Interviewer: A tyrosine on one of the target's strands meets both a phenylalanine and an arginine from the binder, a nanobody. The target is a glyoxalase/bleomycin resistance/extradiol dioxygenase family protein from Xanthocytophaga.

Its sequence is: MEFRTIVIRSSNISVVAEFYSKLGLIFEYHQHGNGAFHYACTLKNITFEIYPLLKSQTTADTSTRLGIAIENFDTVLTAFSPEQILKAPHQTEWGEVAIVQDPDGRKIEIYRT

The nanobody starts as: EVQLQASGGGFVQPGGSLRLSCAASGYTFGPFAMGWFRQAPGKEREFVSAISPASSDRTYYADSVKGRFTISRDNSKNTVYLQMNSLRAEDTATYYCAPAFLRGNTFDVFDASYWGQGTQVTVSS

How do the two fit together?

Designer: That tyrosine is Tyr29, numbering each chain sequentially rather than by an antibody scheme. The binder's CDR3 loop lies along its strand and reaches the target helix bearing Glu18. CDR1 sits against the target's Lys22 and its helix from Thr75 to Ala79, while CDR2 touches target Gly24 and Ile26. All structures and binding effects here are inferred by computation, not observed. Each step is compared with the baseline, the best design so far.

Interviewer: True or false: a binder with Thr28→Lys and Phe101→Leu would outperform the starting design.

Designer: False, it is predicted to underperform badly. In the baseline, binder Thr28 makes a backbone hydrogen bond with target Thr78, and binder Phe101 nestles against the target's Phe27, Tyr29 and Tyr39. The variant has no reliable placement. Losing a ring from that aromatic cluster may be costly, though either change could be responsible.

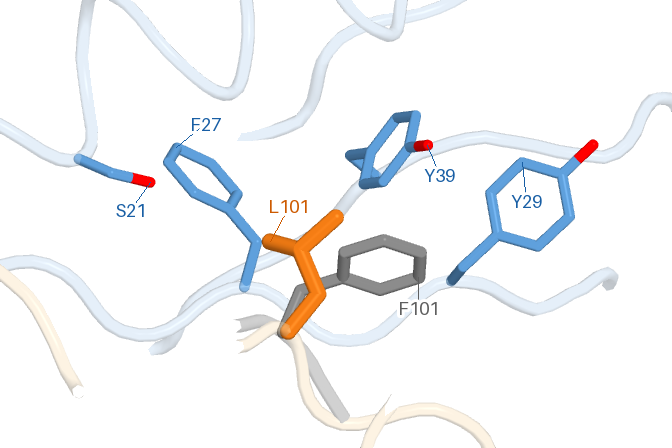
Phe101→Leu is laid onto the baseline pose, with the old side chain gray, the new one orange, and target Phe27, Tyr29 and Tyr39 blue. Here and below, any dashes link polar atoms that lie close in one sampled model; a bond that most other predictions lack is treated as absent in the text.

Interviewer: With Phe32→Thr and Ser52→Phe, should we expect the binder to improve?

Designer: No, expect a decline. Binder Phe32 rests on target Ser21 and Lys22, while binder Ser52 only grazes target Ile26. The new arrangement is uncertain, but threonine may cover less surface, or phenylalanine may crowd CDR2.

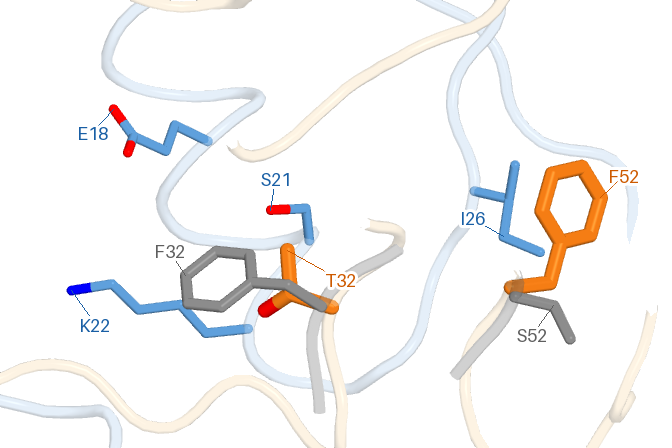
Phe32→Thr and Ser52→Phe appear with target Glu18, Ser21, Lys22 and Ile26.

Interviewer: Up, down, or flat: binding after Phe32→Ile and Leu102→Asn?

Designer: Sharply down, in the prediction. Binder Leu102 lies against target Ile26 and Glu28, and its backbone pairs with target Phe27 and Tyr29. No dependable pose emerges afterward. Short, polar asparagine may support that pairing poorly, but the binder also loses its ring at position 32.

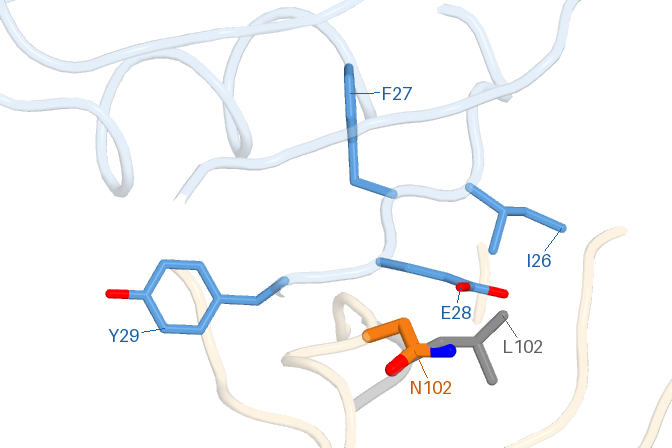
Leu102→Asn is shown beside the target stretch from Ile26 to Tyr29.

Interviewer: Are Pro53→Glu and Phe110→Lys likely to harm binding?

Designer: Yes, they are predicted to be very harmful. Binder Pro53 touches target Gly24 and Ile26, and binder Phe110 covers target Ala17, Glu18, Ser21 and Tyr39. The new contacts are unresolved. Both changes put charge where nonpolar groups sit, and shielding a charge from water is usually expensive.

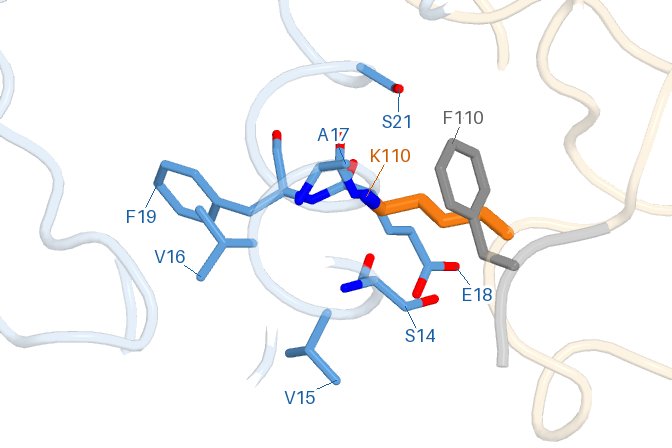
Phe110→Lys is overlaid on the baseline pose near target Ala17, Glu18 and Ser21.

Interviewer: Is the binder worse than the baseline after Ser55→Asn and Ala112→Tyr?

Designer: Yes, it is predicted to bind worse. Binder Ser55 has no consistent partner, and binder Ala112 merely brushes target Glu18. The variant cannot be placed with confidence, and those sparse contacts don't explain the decline.

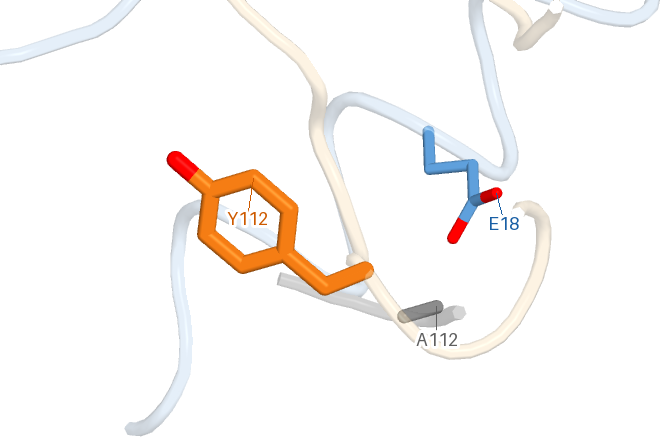
Ala112→Tyr is superimposed on the baseline pose beside target Glu18.

Interviewer: Would Phe32→Tyr with Phe101→Arg be preferred for engaging the target?

Designer: No, the baseline is expected to bind far better. Tyrosine adds only a hydroxyl to the ring beside target Ser21 and Lys22, whereas arginine puts a flexible, charged chain at the target's aromatic cluster. Arginine seems the likelier problem, though there is no trustworthy pose to check.

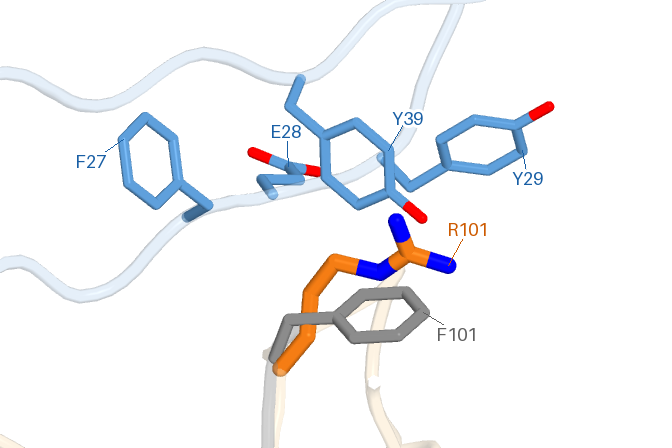
Phe101→Arg is set on the baseline pose among target Phe27, Tyr29 and Tyr39.

Interviewer: True or false: Thr28→Ser with Leu102→Arg would outperform the baseline.

Designer: False, the prediction is a tie. Binder Ser28 keeps the backbone bond to target Thr78 but loses touch with Ala79. Binder Arg102 preserves leucine's packing and strand pairing, perhaps because its long hydrocarbon stem can stand in. Elsewhere, binder Asp111 loses its backbone hydrogen bond to target Ser14. The starting design remains the baseline.

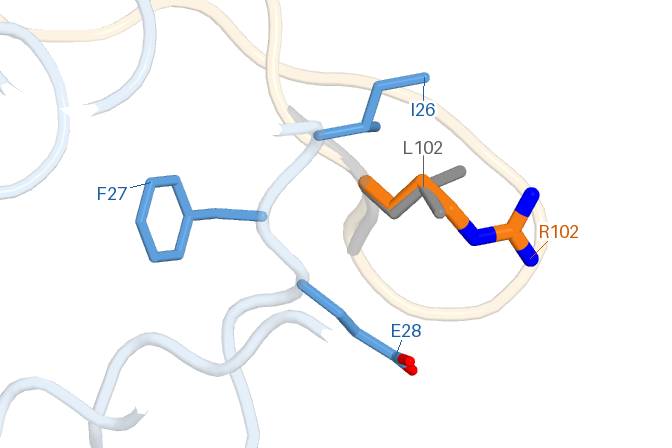
Leu102→Arg appears with target Ile26, Phe27 and Glu28.

Interviewer: Should we expect improvement from Pro31→Asp and Asp111→Ser?

Designer: No, expect a steep decline. Binder Pro31 tucks against target Lys22, Thr75, Val76 and Ala79, and binder Asp111 sits on target Ser14. What replaces those contacts is unclear. Either change could alter the shape of its loop, so neither can be blamed alone.

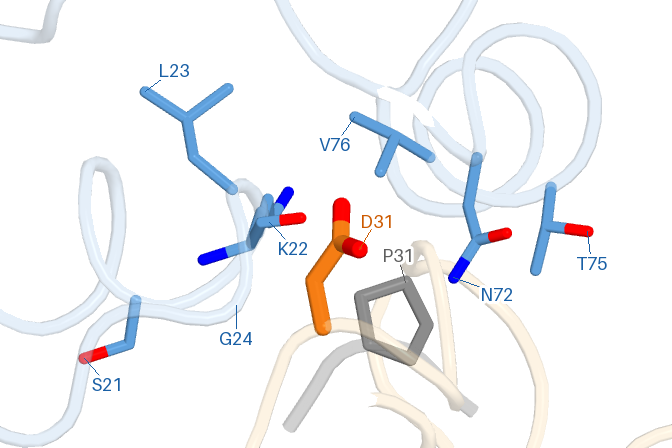
Pro31→Asp is laid onto the baseline pose near target Lys22, Gly24, Asn72 and Thr75.

Interviewer: Up, down, or flat after Pro31→Met and Ala33→Asn?

Designer: Far down, as computed, with no convincing pose. Methionine replaces the compact proline between two target helices, and asparagine replaces a small methyl group against target Ile26. The extra bulk or polarity may fit poorly there.

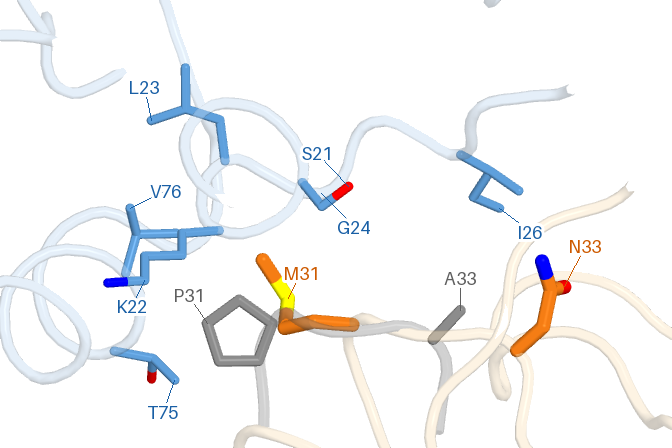
Pro31→Met and Ala33→Asn are shown with target Lys22, Ile26, Thr75 and Val76.

Interviewer: Are Ser52→Gly and Phe101→Ile likely to be harmful?

Designer: Yes, severely so in the prediction, and the binder's position becomes uncertain. Glycine removes a faint contact with target Ile26 and may loosen CDR2. Isoleucine keeps binder position 101 hydrophobic, so the result hints that the aromatic cluster also needs a particular shape.

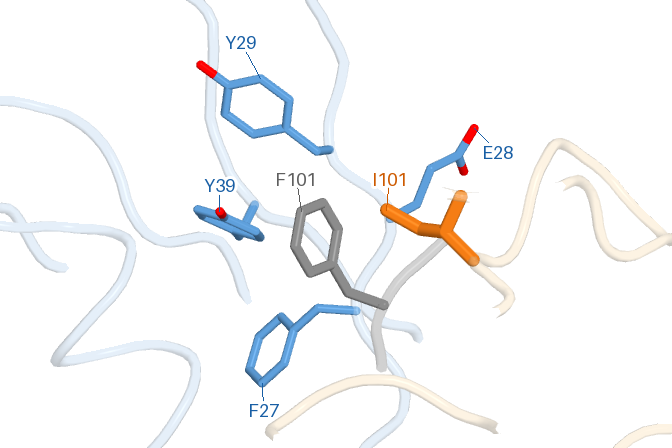
Phe101→Ile appears among target Phe27, Glu28, Tyr29 and Tyr39.

Interviewer: Is the binder worse after Pro31→Ser and Arg103→Phe?

Designer: Yes, its modelled binding is much worse. Serine gives up proline's rigidity beside target Lys22, and phenylalanine replaces the arginine lying on target Tyr29. A cation can interact favorably with a ring, so that loss might matter, but the variant's contacts are unknown.

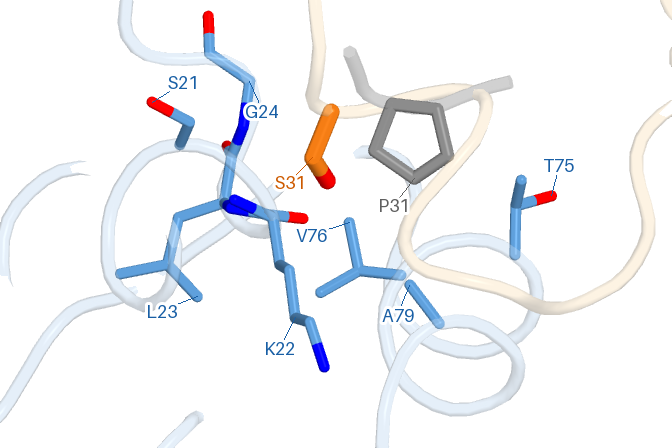
Pro31→Ser is overlaid on the baseline pose by target Lys22, Thr75, Val76 and Ala79.

Interviewer: Would Tyr27→Ile with Leu102→Trp be preferred over the baseline?

Designer: No, the predictions strongly favor the baseline. There, binder Tyr27 leans on target Ala79, and binder Leu102 lies along the target strand. The variant finds no clear position. Tryptophan's bulk could obstruct the backbone pairing, although isoleucine may contribute too.

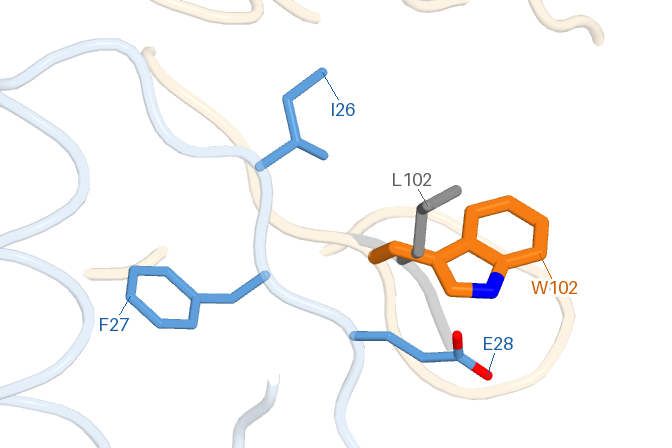
Leu102→Trp is drawn beside target Ile26, Phe27 and Glu28.

Interviewer: True or false: Tyr27→Phe with Leu102→Phe would outperform the baseline.

Designer: False, it is expected to fall far short, again without a reliable pose. The binder's ring beside target Ala79 loses only a hydroxyl, so suspicion falls more on binder position 102. A rigid ring may suit the space by target Ile26 and Glu28 less well than leucine or arginine does.

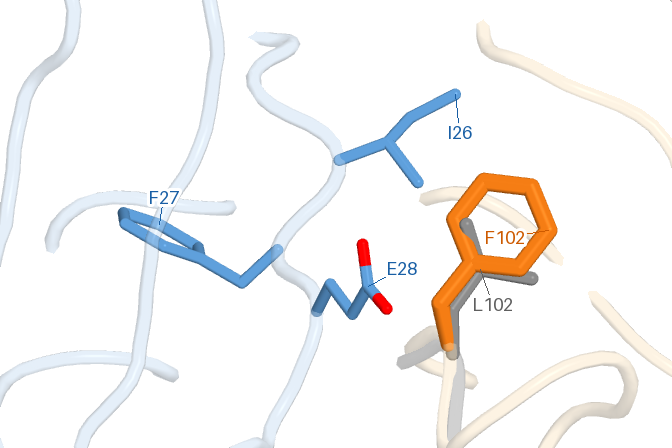
Leu102→Phe is shown against target Ile26, Phe27 and Glu28.

Interviewer: With Tyr27→Arg and Phe32→Tyr, should we expect improvement?

Designer: Yes, improvement is expected, and both changes enter the baseline. Binder Arg27 still rests on target Ala79. Binder Tyr32 keeps the contacts with target Ser21 and Lys22, and adds packing and a hydrogen bond to Glu18. A hydroxyl reaching a carboxylate is a plausible source of the gain, though it isn't isolated. This also casts more suspicion on Phe101→Arg, tyrosine's earlier partner.

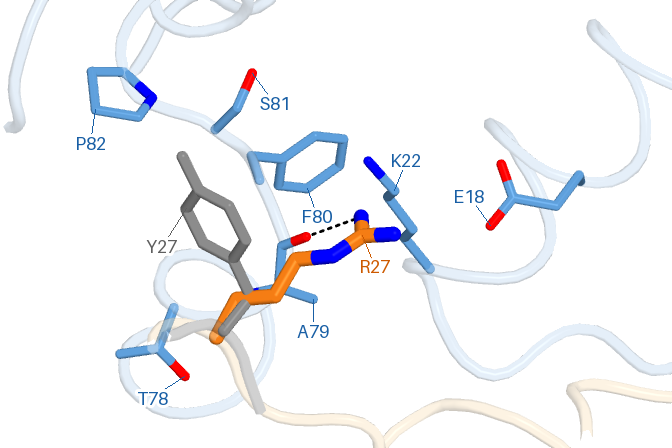
Tyr27→Arg appears near target Thr78, Ala79 and Ser81.

Interviewer: Up, down, or flat from that baseline: Arg27→Gln and Tyr32→Ser?

Designer: Flat, by prediction. Binder Gln27 hydrogen-bonds to the backbone of target Ala79 and Ser81. Binder Ser32 gives up the ring's packing and the bond to target Glu18, but bonds to the backbone of Ser21. Contacts also shift at binder Thr28 and Pro31. Gains and losses seem to cancel, and the baseline keeps Arg27 and Tyr32.

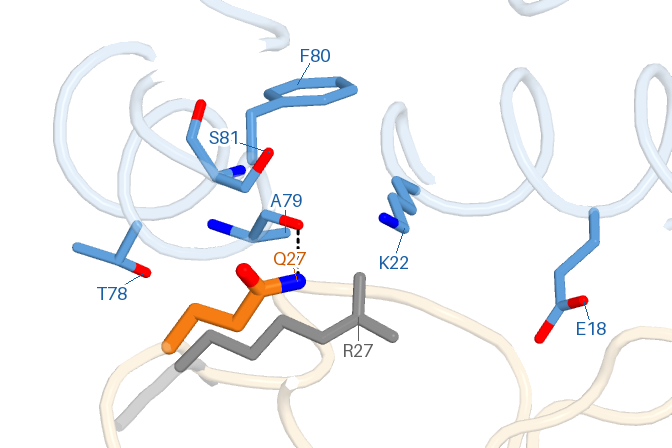
Arg27→Gln is drawn with target Thr78, Ala79, Phe80 and Ser81.

Interviewer: Are Pro31→Asp and Ala112→Arg likely to harm binding?

Designer: No, they are predicted to help, and both are carried forward. Binder Asp31 trades proline's packing for backbone hydrogen bonds with target Lys22 and Gly24, plus a hydrogen bond to Asn72. Unlike proline, it has a backbone NH to donate. Binder Arg112 reaches target Val15, where alanine has no stable contact. Binder Thr28 swaps its backbone pairing with target Thr78 for another hydrogen bond to that residue, and leaves Ala79. The same aspartate fares badly alongside Asp111→Ser, so the accompanying change or the newer baseline probably matters.

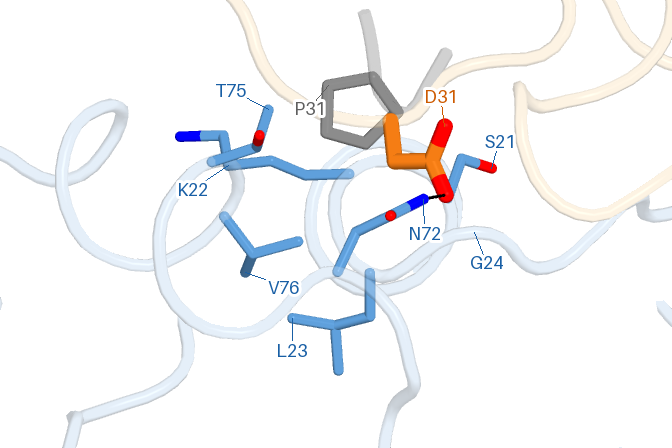
Pro31→Asp is shown with target Lys22, Gly24, Asn72 and Val76.

Interviewer: Is the binder worse after Phe101→Trp and Arg103→Val?

Designer: Yes, it is predicted to bind far worse, with no well-defined pose. Tryptophan is aromatic but may be too large for the cluster of target Phe27, Tyr29 and Tyr39, while valine may lack arginine's reach to Tyr29. The two effects can't be separated.

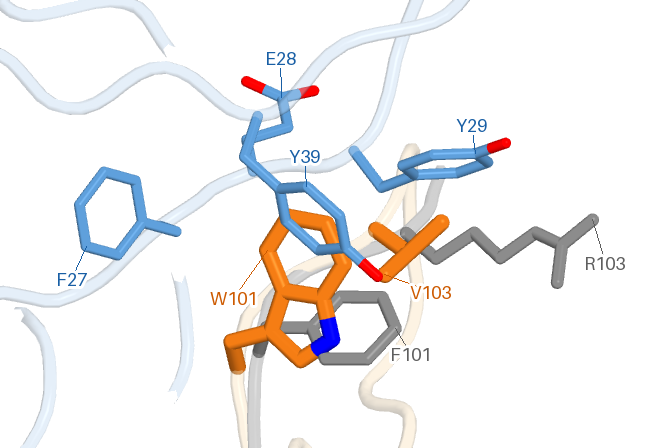
Phe101→Trp and Arg103→Val are laid onto the baseline pose beside target Phe27, Tyr29 and Tyr39.

Interviewer: Would Asp31→Gln with Ser55→Asn be preferred for engaging the target?

Designer: No, the baseline is expected to bind better. Binder Gln31 touches target Lys22 and Val76 but loses aspartate's hydrogen bonds, perhaps because it is too long. Binder position 55 only skims target Asn72 either way. Binder Thr28 also loses contact with target Thr75, and binder Asp111 comes close to target Glu18, where like charges may repel.

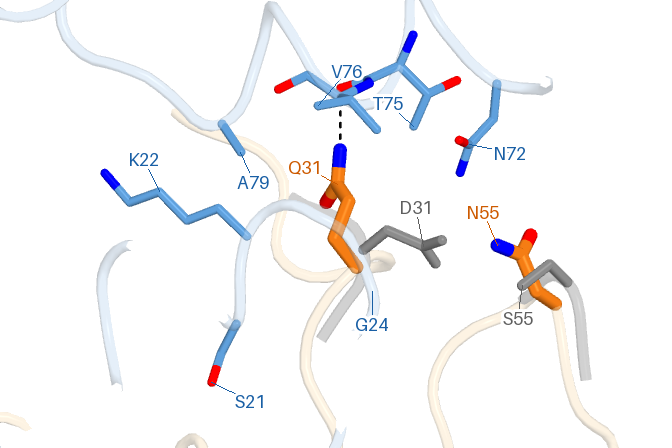
Asp31→Gln and Ser55→Asn appear with target Lys22, Gly24, Asn72 and Val76.

Interviewer: Which design comes out best overall?

Designer: The one carrying Tyr27→Arg, Pro31→Asp, Phe32→Tyr and Ala112→Arg. It is predicted to bind far better than the start, with moderate confidence in its modelled interface.

Its sequence is: EVQLQASGGGFVQPGGSLRLSCAASGRTFGDYAMGWFRQAPGKEREFVSAISPASSDRTYYADSVKGRFTISRDNSKNTVYLQMNSLRAEDTATYYCAPAFLRGNTFDVFDRSYWGQGTQVTVSS

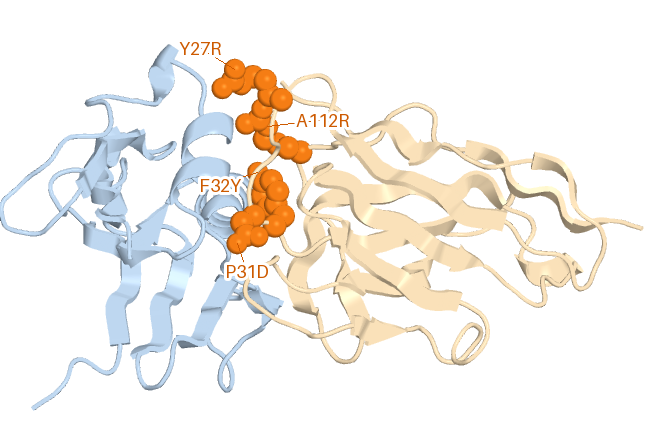
The whole complex shows the target in pale blue, the binder in pale orange, and the side chains that differ from the start as orange spheres.

Interviewer: So what does this target want from a binder?

Designer: The predictions favor keeping the binder's CDR3 core: Phe101 in the aromatic cluster, Arg103 on target Tyr29, and Phe110 against the Glu18 helix. Binder position 102 pairs with the target strand through its backbone, and appears to accept leucine or arginine. Around that core, binder Asp111, Arg112 and Tyr114 meet target Ser14, Val15 and Glu18 respectively, while the binder's compact Ala33 and Pro53 cover target Ile26.

In CDR1, they favor well-placed hydrogen bonds: binder Asp31 to the target backbone and Asn72, binder Tyr32 to target Glu18, and binder Thr28 to target Thr78. Glutamine at binder position 27 with serine at 32 is a comparable alternative on the earlier baseline.

Since every step pairs two changes, advice on single residues is tentative. Still, the predictions argue against replacing binder Phe101, even with another hydrophobic residue, against a ring or asparagine at 102, and against putting charges at 53 and 110 together.